Student: A phenylalanine sits in a loop near the start of this target, a DsrE family protein from Colwelliaceae. How does our 67-residue minibinder meet it?

Target: MFKNLILAVSLLFTLFSGEVSAKVPEFSNGPVIAEYGPKVQIPGALENPKQQSFKIFFDISEPSEDGTINRNYNTVARFINMHVAAGVPKENLKIAMVIHGKATEEMLLNEFYQKRMEMDNVNDDLLAALLDNGVEIYVCGQSASYYQIGPAQLKPGINMALSAMTANLLLQQQGYILNPF

Starting binder: MSELTKKEKRELIRERLREAYAANGKSPKQGDLALDALETIYGSSDYDEILEALERGEFLELFARMR

Modelled complex:
């Protein structure tokens, strides 16, 4: 008699709790970039994910706000996490970033960034995670010239292009699609 | 005196999101992740808009802009 009553109460409590918890989006980081790129799991939304092959690039000119992560770099981390979580093999993602305008200064080695900004770049760990996971980064040489930034002052692995327009063109000629957001 | 800095506004938003997520049976970490996600489309110049939505109980509409 007690066992049946306990089972019935437990079942009712489980149903009630489940309904309450379904009303907000459940974000998570990972699986590729553990500390960034929050996304929501959307089961079944992508057909044949293991057979997808994506080439995308992001055109970024807005700098981060003081002391905060640049939302555009975190959006790239979201893209990676989101698609790998949906079942796209990580090696099937080809991702590039074209950096220009004031965002160019965020590509400096921290010793040069600190001299200009008198603070650490909070994006360093995120940019390192993106580079470590194969994201290609191209800095506009025109913007770099304006900010008096030489290629030796950039973080390791970052490429200096003739211009942001040039990098855009070459990426699209290689089959990369510009993220429109 | 009554003006909040951007840092103070962000902390208030974080507190209010933690409260909203707790009301839905979620952890403070889930509220913090939701703020991180909102900041992929909102900047600190939008913090007043976010705070106003939270005060009106309309914070779920903020996620409608997620990409």
């Amino acid at each position: 008699m007690f066992k049946n009553l306990i089972l019935a109460v437990s079942l009712l409590f489980t149903l009630f709790s489940g309904e309450v918890s379904a009303k907000v989006p459940e974000f998570s980081n990972g699986p590729v970039i553990a500390e960034y790129g929050p996304k929501v799991q959307i089961p079944g939304a992508l057909e044949n994910p293991k057979q997808q092959s994506f080439k995308i690039f992001f055109d970024i000119s807005e700098p981060s706000e003081d002391g905060t992560i640049n939302r555009n770099y975190n959006t790239v981390a979201r893209f990676i996490n989101m698609h790998v979580a949906a079942g796209v093999p990580k090696e099937n993602l080809k991702i590039a970033m074209v950096i220009h305008g004031k965002a160019t200064e965020e590509m400096l080695l921290n010793e040069f960034y600190q001299k200009r900004m008198e603070m650490d770049n909070v994006n360093d760990d995120l940019l390192a995670a993106l580079l470590d996971n194969g994201v290609e980064i191209y800095v506009c040489g025109q913007s770099a010239s304006y900010y008096q930034i030489g290629p030796a002052q950039l973080k390791p692995g970052i490429n200096m292009a003739l211009s942001a327009m040039t990098a855009n063109l070459l990426l699209q000629q290689q089959g990369y699609i510009l993220n429109p957001f | 005196m009554s003006e909040l800095t951007k840092k103070e506004k962000r902390e208030l938003i974080r507190e209010r999101l933690r409260e909203a997520y707790a009301a839905n049976g979620k952890s403070p970490k889930q509220g913090d992740l939701a703020l991180d996600a909102l900041e992929t489309i909102y900047g600190s110049s939008d913090y007043d808009e976010i705070l106003e939505a939270l005060e009106r109980g309309e914070f779920l509409e903020l996620f409608a802009r997620m990409r």

Tutor: That is the target's F27, contacted by binder L33, A34, A37 and F63. The site also includes the loop residues around it, an acidic loop bearing E62, E65 and D66, and helical R71, N74 and R78. Every structure and outcome here is computed, with no experimental confirmation. Each variant is compared with the template, the best design so far.

Student: Do the binder substitutions A37M, E39L and G43K together cost us any binding?

Tutor: No, they gain predicted binding, and this becomes the template. In helix 2, M37 keeps alanine's contacts with target F27 and P38 and also reaches R78, while L39 only grazes R71. In the following loop, K43 forms a salt bridge with target E62 and lies against R71 despite their like charges. No substitution can be credited alone.

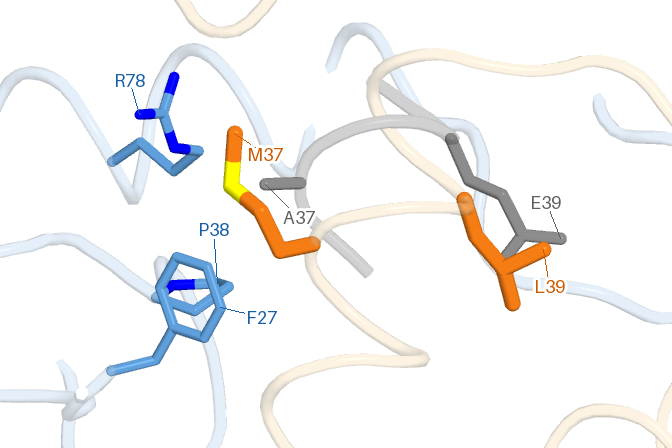
A37M and E39L near target F27, P38 and R78, with old side chains gray, new ones orange and target residues blue. The close-ups each come from a single predicted structure, whose polar contacts are dashed; a bond that most other predictions lack is treated as absent in the text.

Student: Is T40I expected to enhance or reduce affinity?

Tutor: It is expected to enhance it, so I40 is carried forward. The helix 2 threonine touches target N74 and R78. Isoleucine keeps N74, trades R78 for P38 and adds a backbone hydrogen bond to R71. A larger nonpolar side chain probably fits better beside the proline ring.

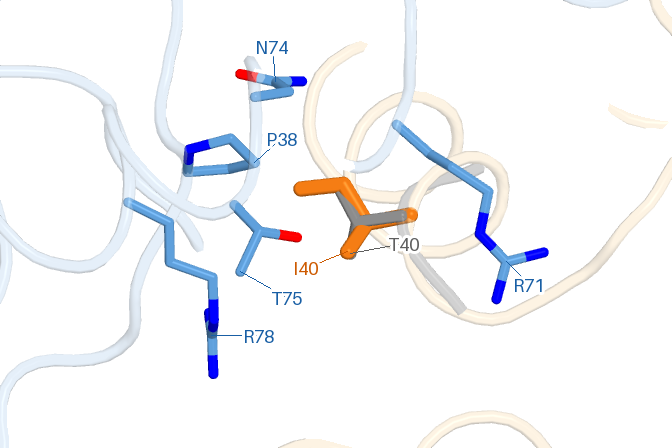
T40I near target P38, R71, N74, T75 and R78, with the old binder laid onto the new pose.

Student: What would you anticipate from Y21K, I40L and K43Y?

Tutor: A steep predicted decline. In the template, Y21 of helix 1 rests on target V24 and P25 and hydrogen-bonds to the P25 backbone, I40 meets P38 and N74, and K43 pairs with E62. The variant has no reliable pose, so we cannot tell which change matters.

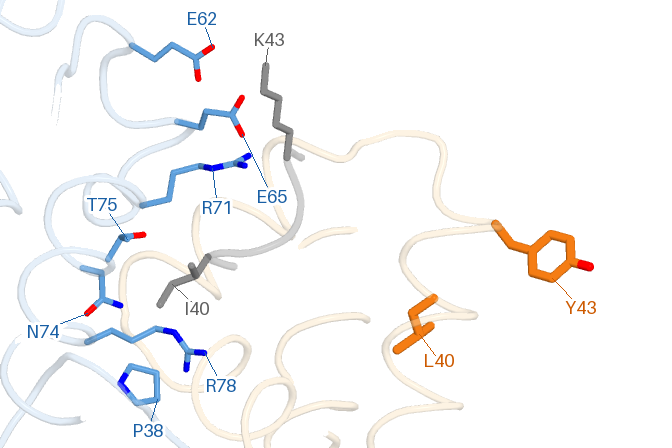
K43Y and I40L laid onto the earlier design's pose, near target P38, E62, E65, R71, N74, T75 and R78.

Student: True or false: S44K weakens binding.

Tutor: True, in the prediction. S44, in helix 3, hydrogen-bonds to target E65 through both backbone and side chain. Lysine keeps only the backbone bond and lies along E65 and D66. It forms a salt bridge with D66, but binder K6 loses its own, so it apparently sacrifices a hydrogen bond just to replace an existing charge pair.

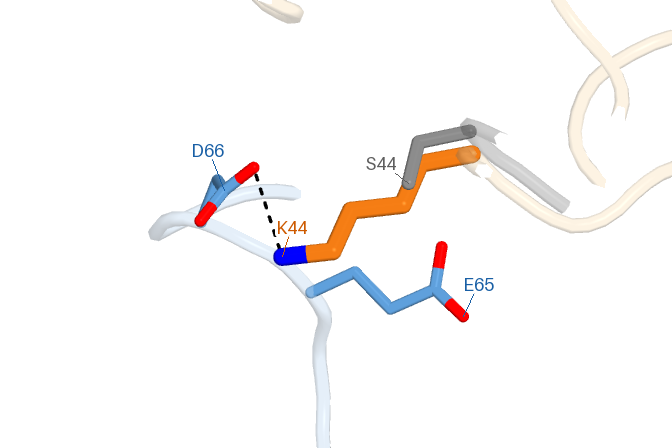
S44K beside target E65 and D66.

Student: Is the variant with L33K, K43P and R65E a poorer binder than the template?

Tutor: Yes, it is predicted to be poorer. K33, in helix 2, still meets target F27 and adds S28, but puts a charge by the aromatic ring. P43 touches target R71 without the E62 salt bridge. Binder position 65 has no lasting contact either way. Either of the first two changes could be responsible.

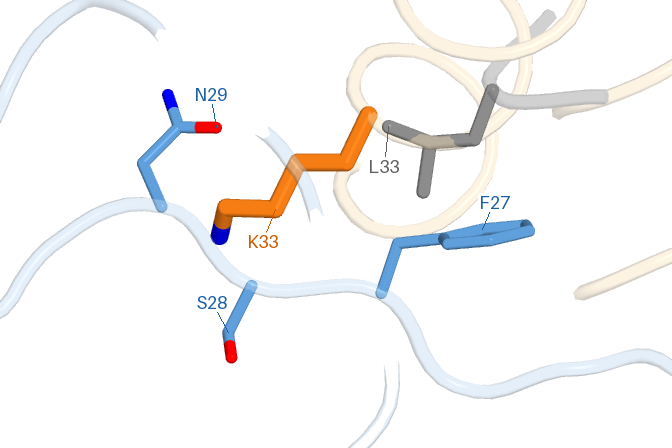
L33K near target F27, S28 and N29.

Student: Does L60H cost us anything?

Tutor: No, predicted binding holds, and the template stays. L60, in helix 4, lies against target K23 and P25, whereas histidine makes no stable contact. That packing seems to contribute little in this template.

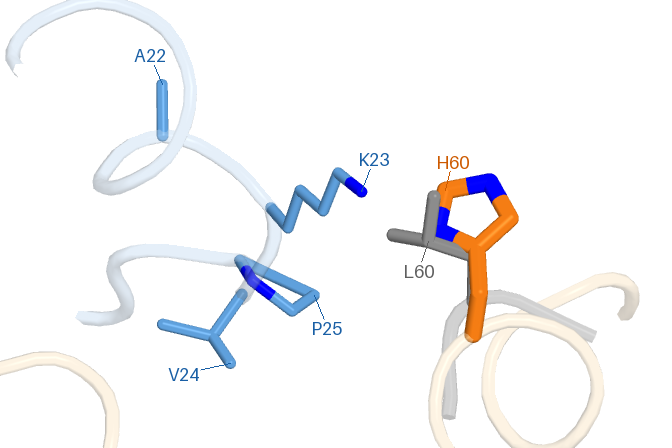
L60H near target A22, K23, V24 and P25.

Student: Should R67P enhance or reduce affinity?

Tutor: It is expected to do neither, so R67 stays. This last binder residue touches target F181 and hydrogen-bonds through its backbone to R78. Proline loses F181 but keeps the bond, which may be enough here.

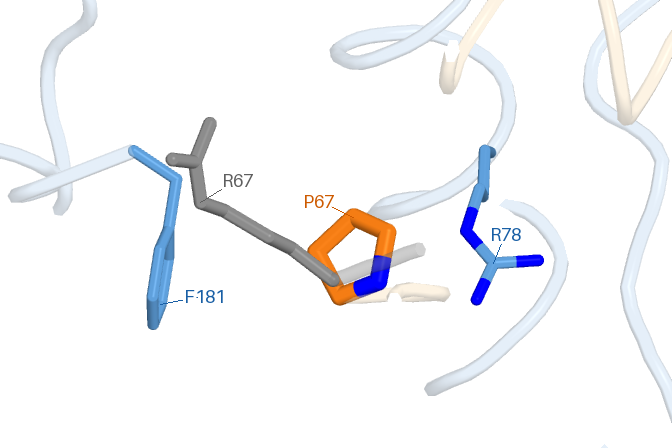
R67P beside target R78 and F181.

Student: What would you anticipate from R10I, Y21N and M66I?

Tutor: A large predicted decline. In helix 1, I10 loses arginine's hydrogen bond to the target D66 backbone and only brushes T68. N21 scarcely reaches target V24, giving up tyrosine's packing and its bond to P25, and binder N24 also leaves V24. I66, near the binder's end, keeps methionine's contact with target F27. The helix 1 losses are the likely cause, though neither substitution is isolated.

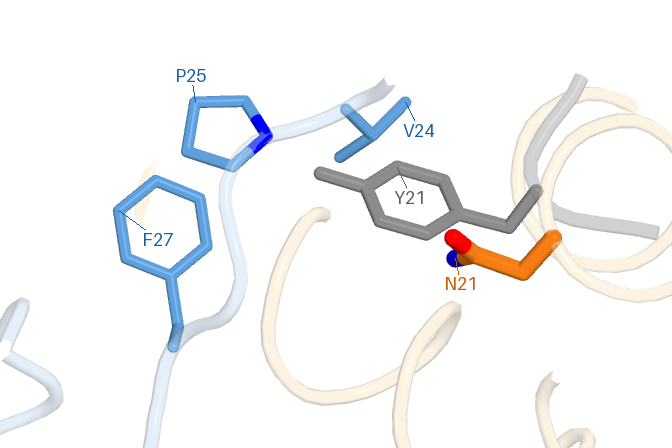
Y21N near target V24, P25 and F27.

Student: True or false: M37Y makes a weaker binder.

Tutor: False, it is predicted to be stronger and becomes the template. Tyrosine gives up target P38 but keeps F27 and R78, and its ring plausibly suits both an aromatic neighbour and arginine's flat, charged end. Binder Q30 now touches target E26 and hydrogen-bonds to the F27 backbone, while binder L60 shifts from P25 toward A22.

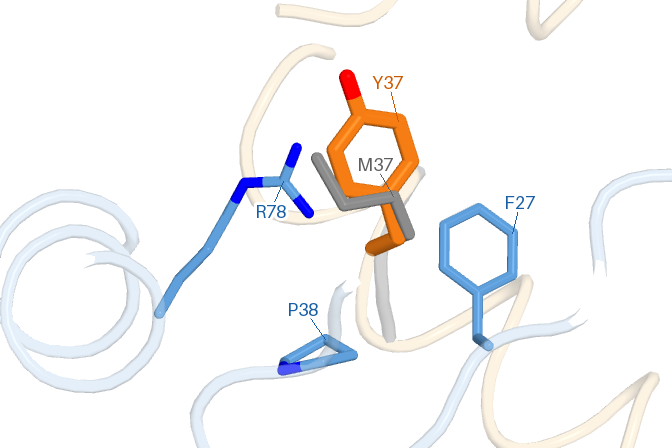
M37Y among target F27, P38 and R78.

Student: Is the variant with R14K, Y37M and R67I poorer than this template?

Tutor: Yes, the prediction is poorer. Position 14, in helix 1, has no lasting target contact with either residue, and I67 keeps arginine's partners. M37 regains target P38, but binder Q30 loses both contacts and L60 leaves target V24. Undoing the tyrosine probably contributes, though it is not the only change.

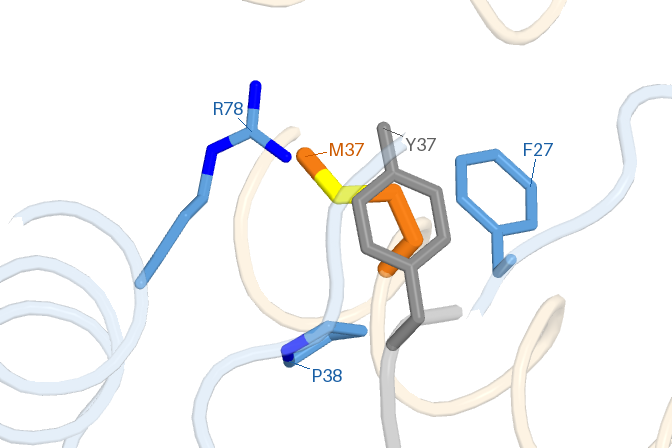
Y37M among target F27, P38 and R78.

Student: Does L60H cost anything on the Y37 template?

Tutor: Yes, predicted binding is lost. Leucine now sits on target A22 and V24, histidine again finds no stable contact, and binder Q30 leaves target E26. Those small nonpolar partners may make leucine more valuable than it was against K23 and P25. The same substitution can fare differently as the template changes.

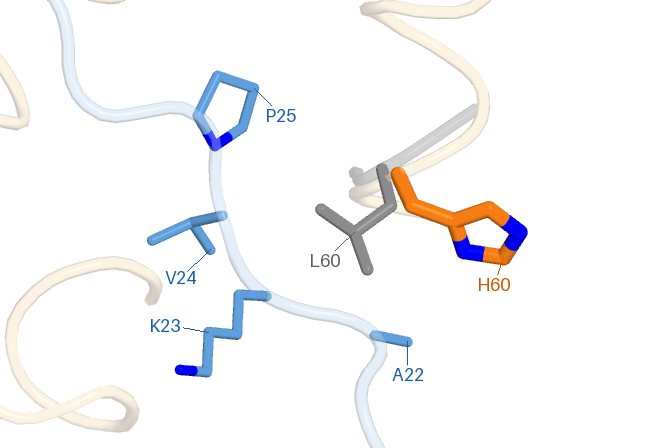
L60H near target A22, K23, V24 and P25.

Student: Is R67I alone expected to enhance or reduce affinity?

Tutor: It is expected to reduce it. Isoleucine retains the backbone bond to target R78 and the F181 contact, so its own contacts do not explain this. Elsewhere, binder Q30, L60 and M66 lose target E26, V24 and P25 respectively, perhaps reflecting a small shift in pose.

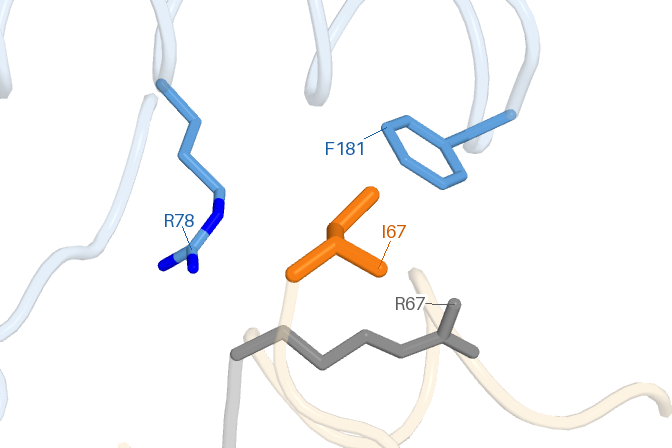
R67I beside target R78 and F181.

Student: What would you anticipate from K43I, F63M and R67Y?

Tutor: A sharp predicted decline. I43 still touches target R71 and removes the charge repulsion, but cannot pair with E62. M63, in helix 4, keeps target P25 and F27 without an aromatic ring, and Y67 keeps R78 and F181. Binder L60 loses target A22 and V24. The missing salt bridge is one plausible cause among several.

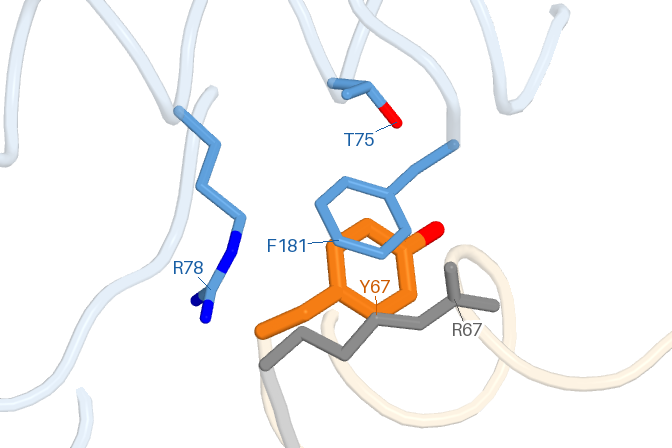
R67Y near target T75, R78 and F181.

Student: True or false: K26N, D36N and L60R weaken binding.

Tutor: True, the prediction is much weaker. In the loop after helix 1, N26 forfeits lysine's salt bridge to target E26. R60 abandons target A22 and V24 and merely skims K23, another positive residue. Position 36, in helix 2, hardly meets target P38 and N74 either way. The lost charge pair and nonpolar packing may both matter.

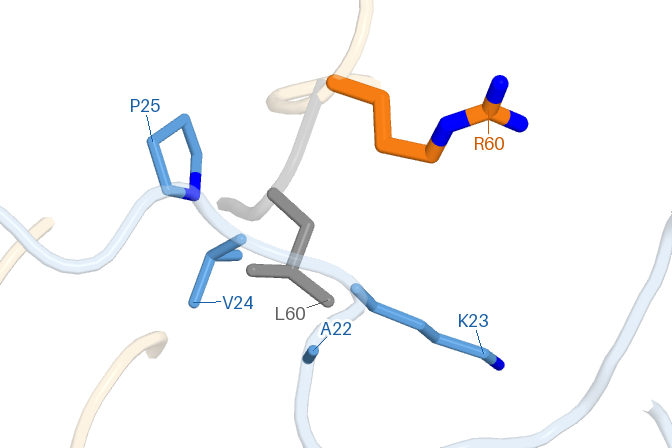
L60R near target A22, K23, V24 and P25.

Student: Is the Y37R variant a poorer binder than the template?

Tutor: Yes, it is predicted to be poorer. Arginine still reaches target F27 and R78, but brings a positive charge close to R78, and binder I40 loses its backbone bond to R71. Repulsion probably outweighs the packing gained elsewhere, such as binder M66 on target F181.

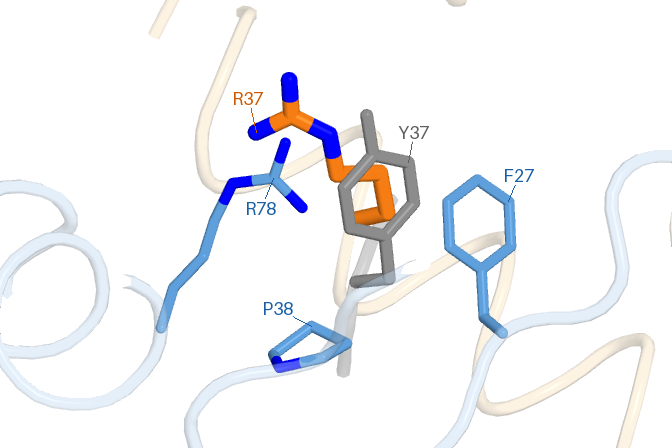
Y37R among target F27, P38 and R78.

Student: Does R14K alone cost us anything?

Tutor: No, predicted binding holds, and the template is unchanged. Neither side chain engages the target consistently. Binder Q30 loses target E26 here too, so that loss alone is unlikely to explain the declines it accompanies elsewhere.

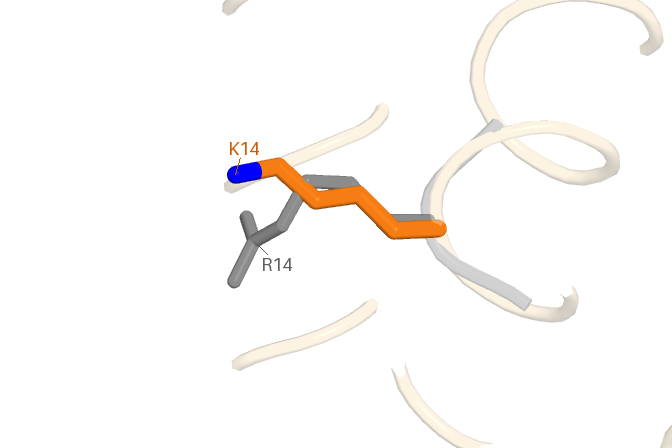
R14K, with no target residue close enough to be drawn.

Student: Are K43P, D46E and R67P together expected to enhance or reduce affinity?

Tutor: They are expected to reduce it greatly. P43 loses the salt bridge to target E62 and only grazes E65 and R71. Position 46, in helix 3, has no lasting contact either way, and P67 retains target R78 and F181. Binder Q30 loses both contacts, and L60 leaves target A22. Losing K43 is a reasonable suspect, but it is never replaced alone.

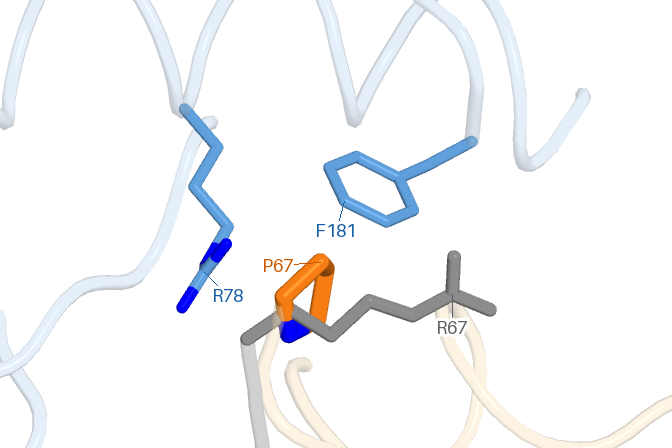
R67P beside target R78 and F181.

Student: Which design is best overall?

Tutor: The Y37 template, carrying A37Y, E39L, T40I and G43K relative to the start. Its predicted binding is far better than the starting binder's, with a confidently modelled interface.

Final binder: MSELTKKEKRELIRERLREAYAANGKSPKQGDLALDYLLIIYKSSDYDEILEALERGEFLELFARMR

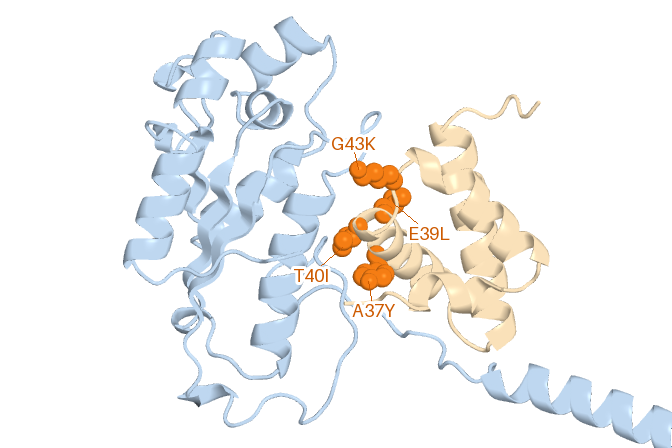
The final complex, with the target pale blue, the binder pale orange and side chains that differ from the start as orange spheres.

Student: What does this target want from a binder?

Tutor: The predictions favor a large, uncharged side chain at binder position 37, between target F27 and R78, with tyrosine the best tried. They favor isoleucine over threonine at 40, against target P38 and N74. Binder L33, A34, F63 and M66 complete a nonpolar surface around F27, while L60 covers target A22 and V24.

At the acidic loop, they favor serine at binder position 44, hydrogen-bonded to target E65. They also point toward keeping binder Y21 on target V24 and P25, and lysines at 26 and 43 paired with target E26 and E62, although those three change only alongside other substitutions.

They disfavor arginine at 37 beside target R78 and lysine at 44 competing for D66. In the final template they also disfavor histidine at 60 and isoleucine at 67, even though that isoleucine keeps arginine's contacts.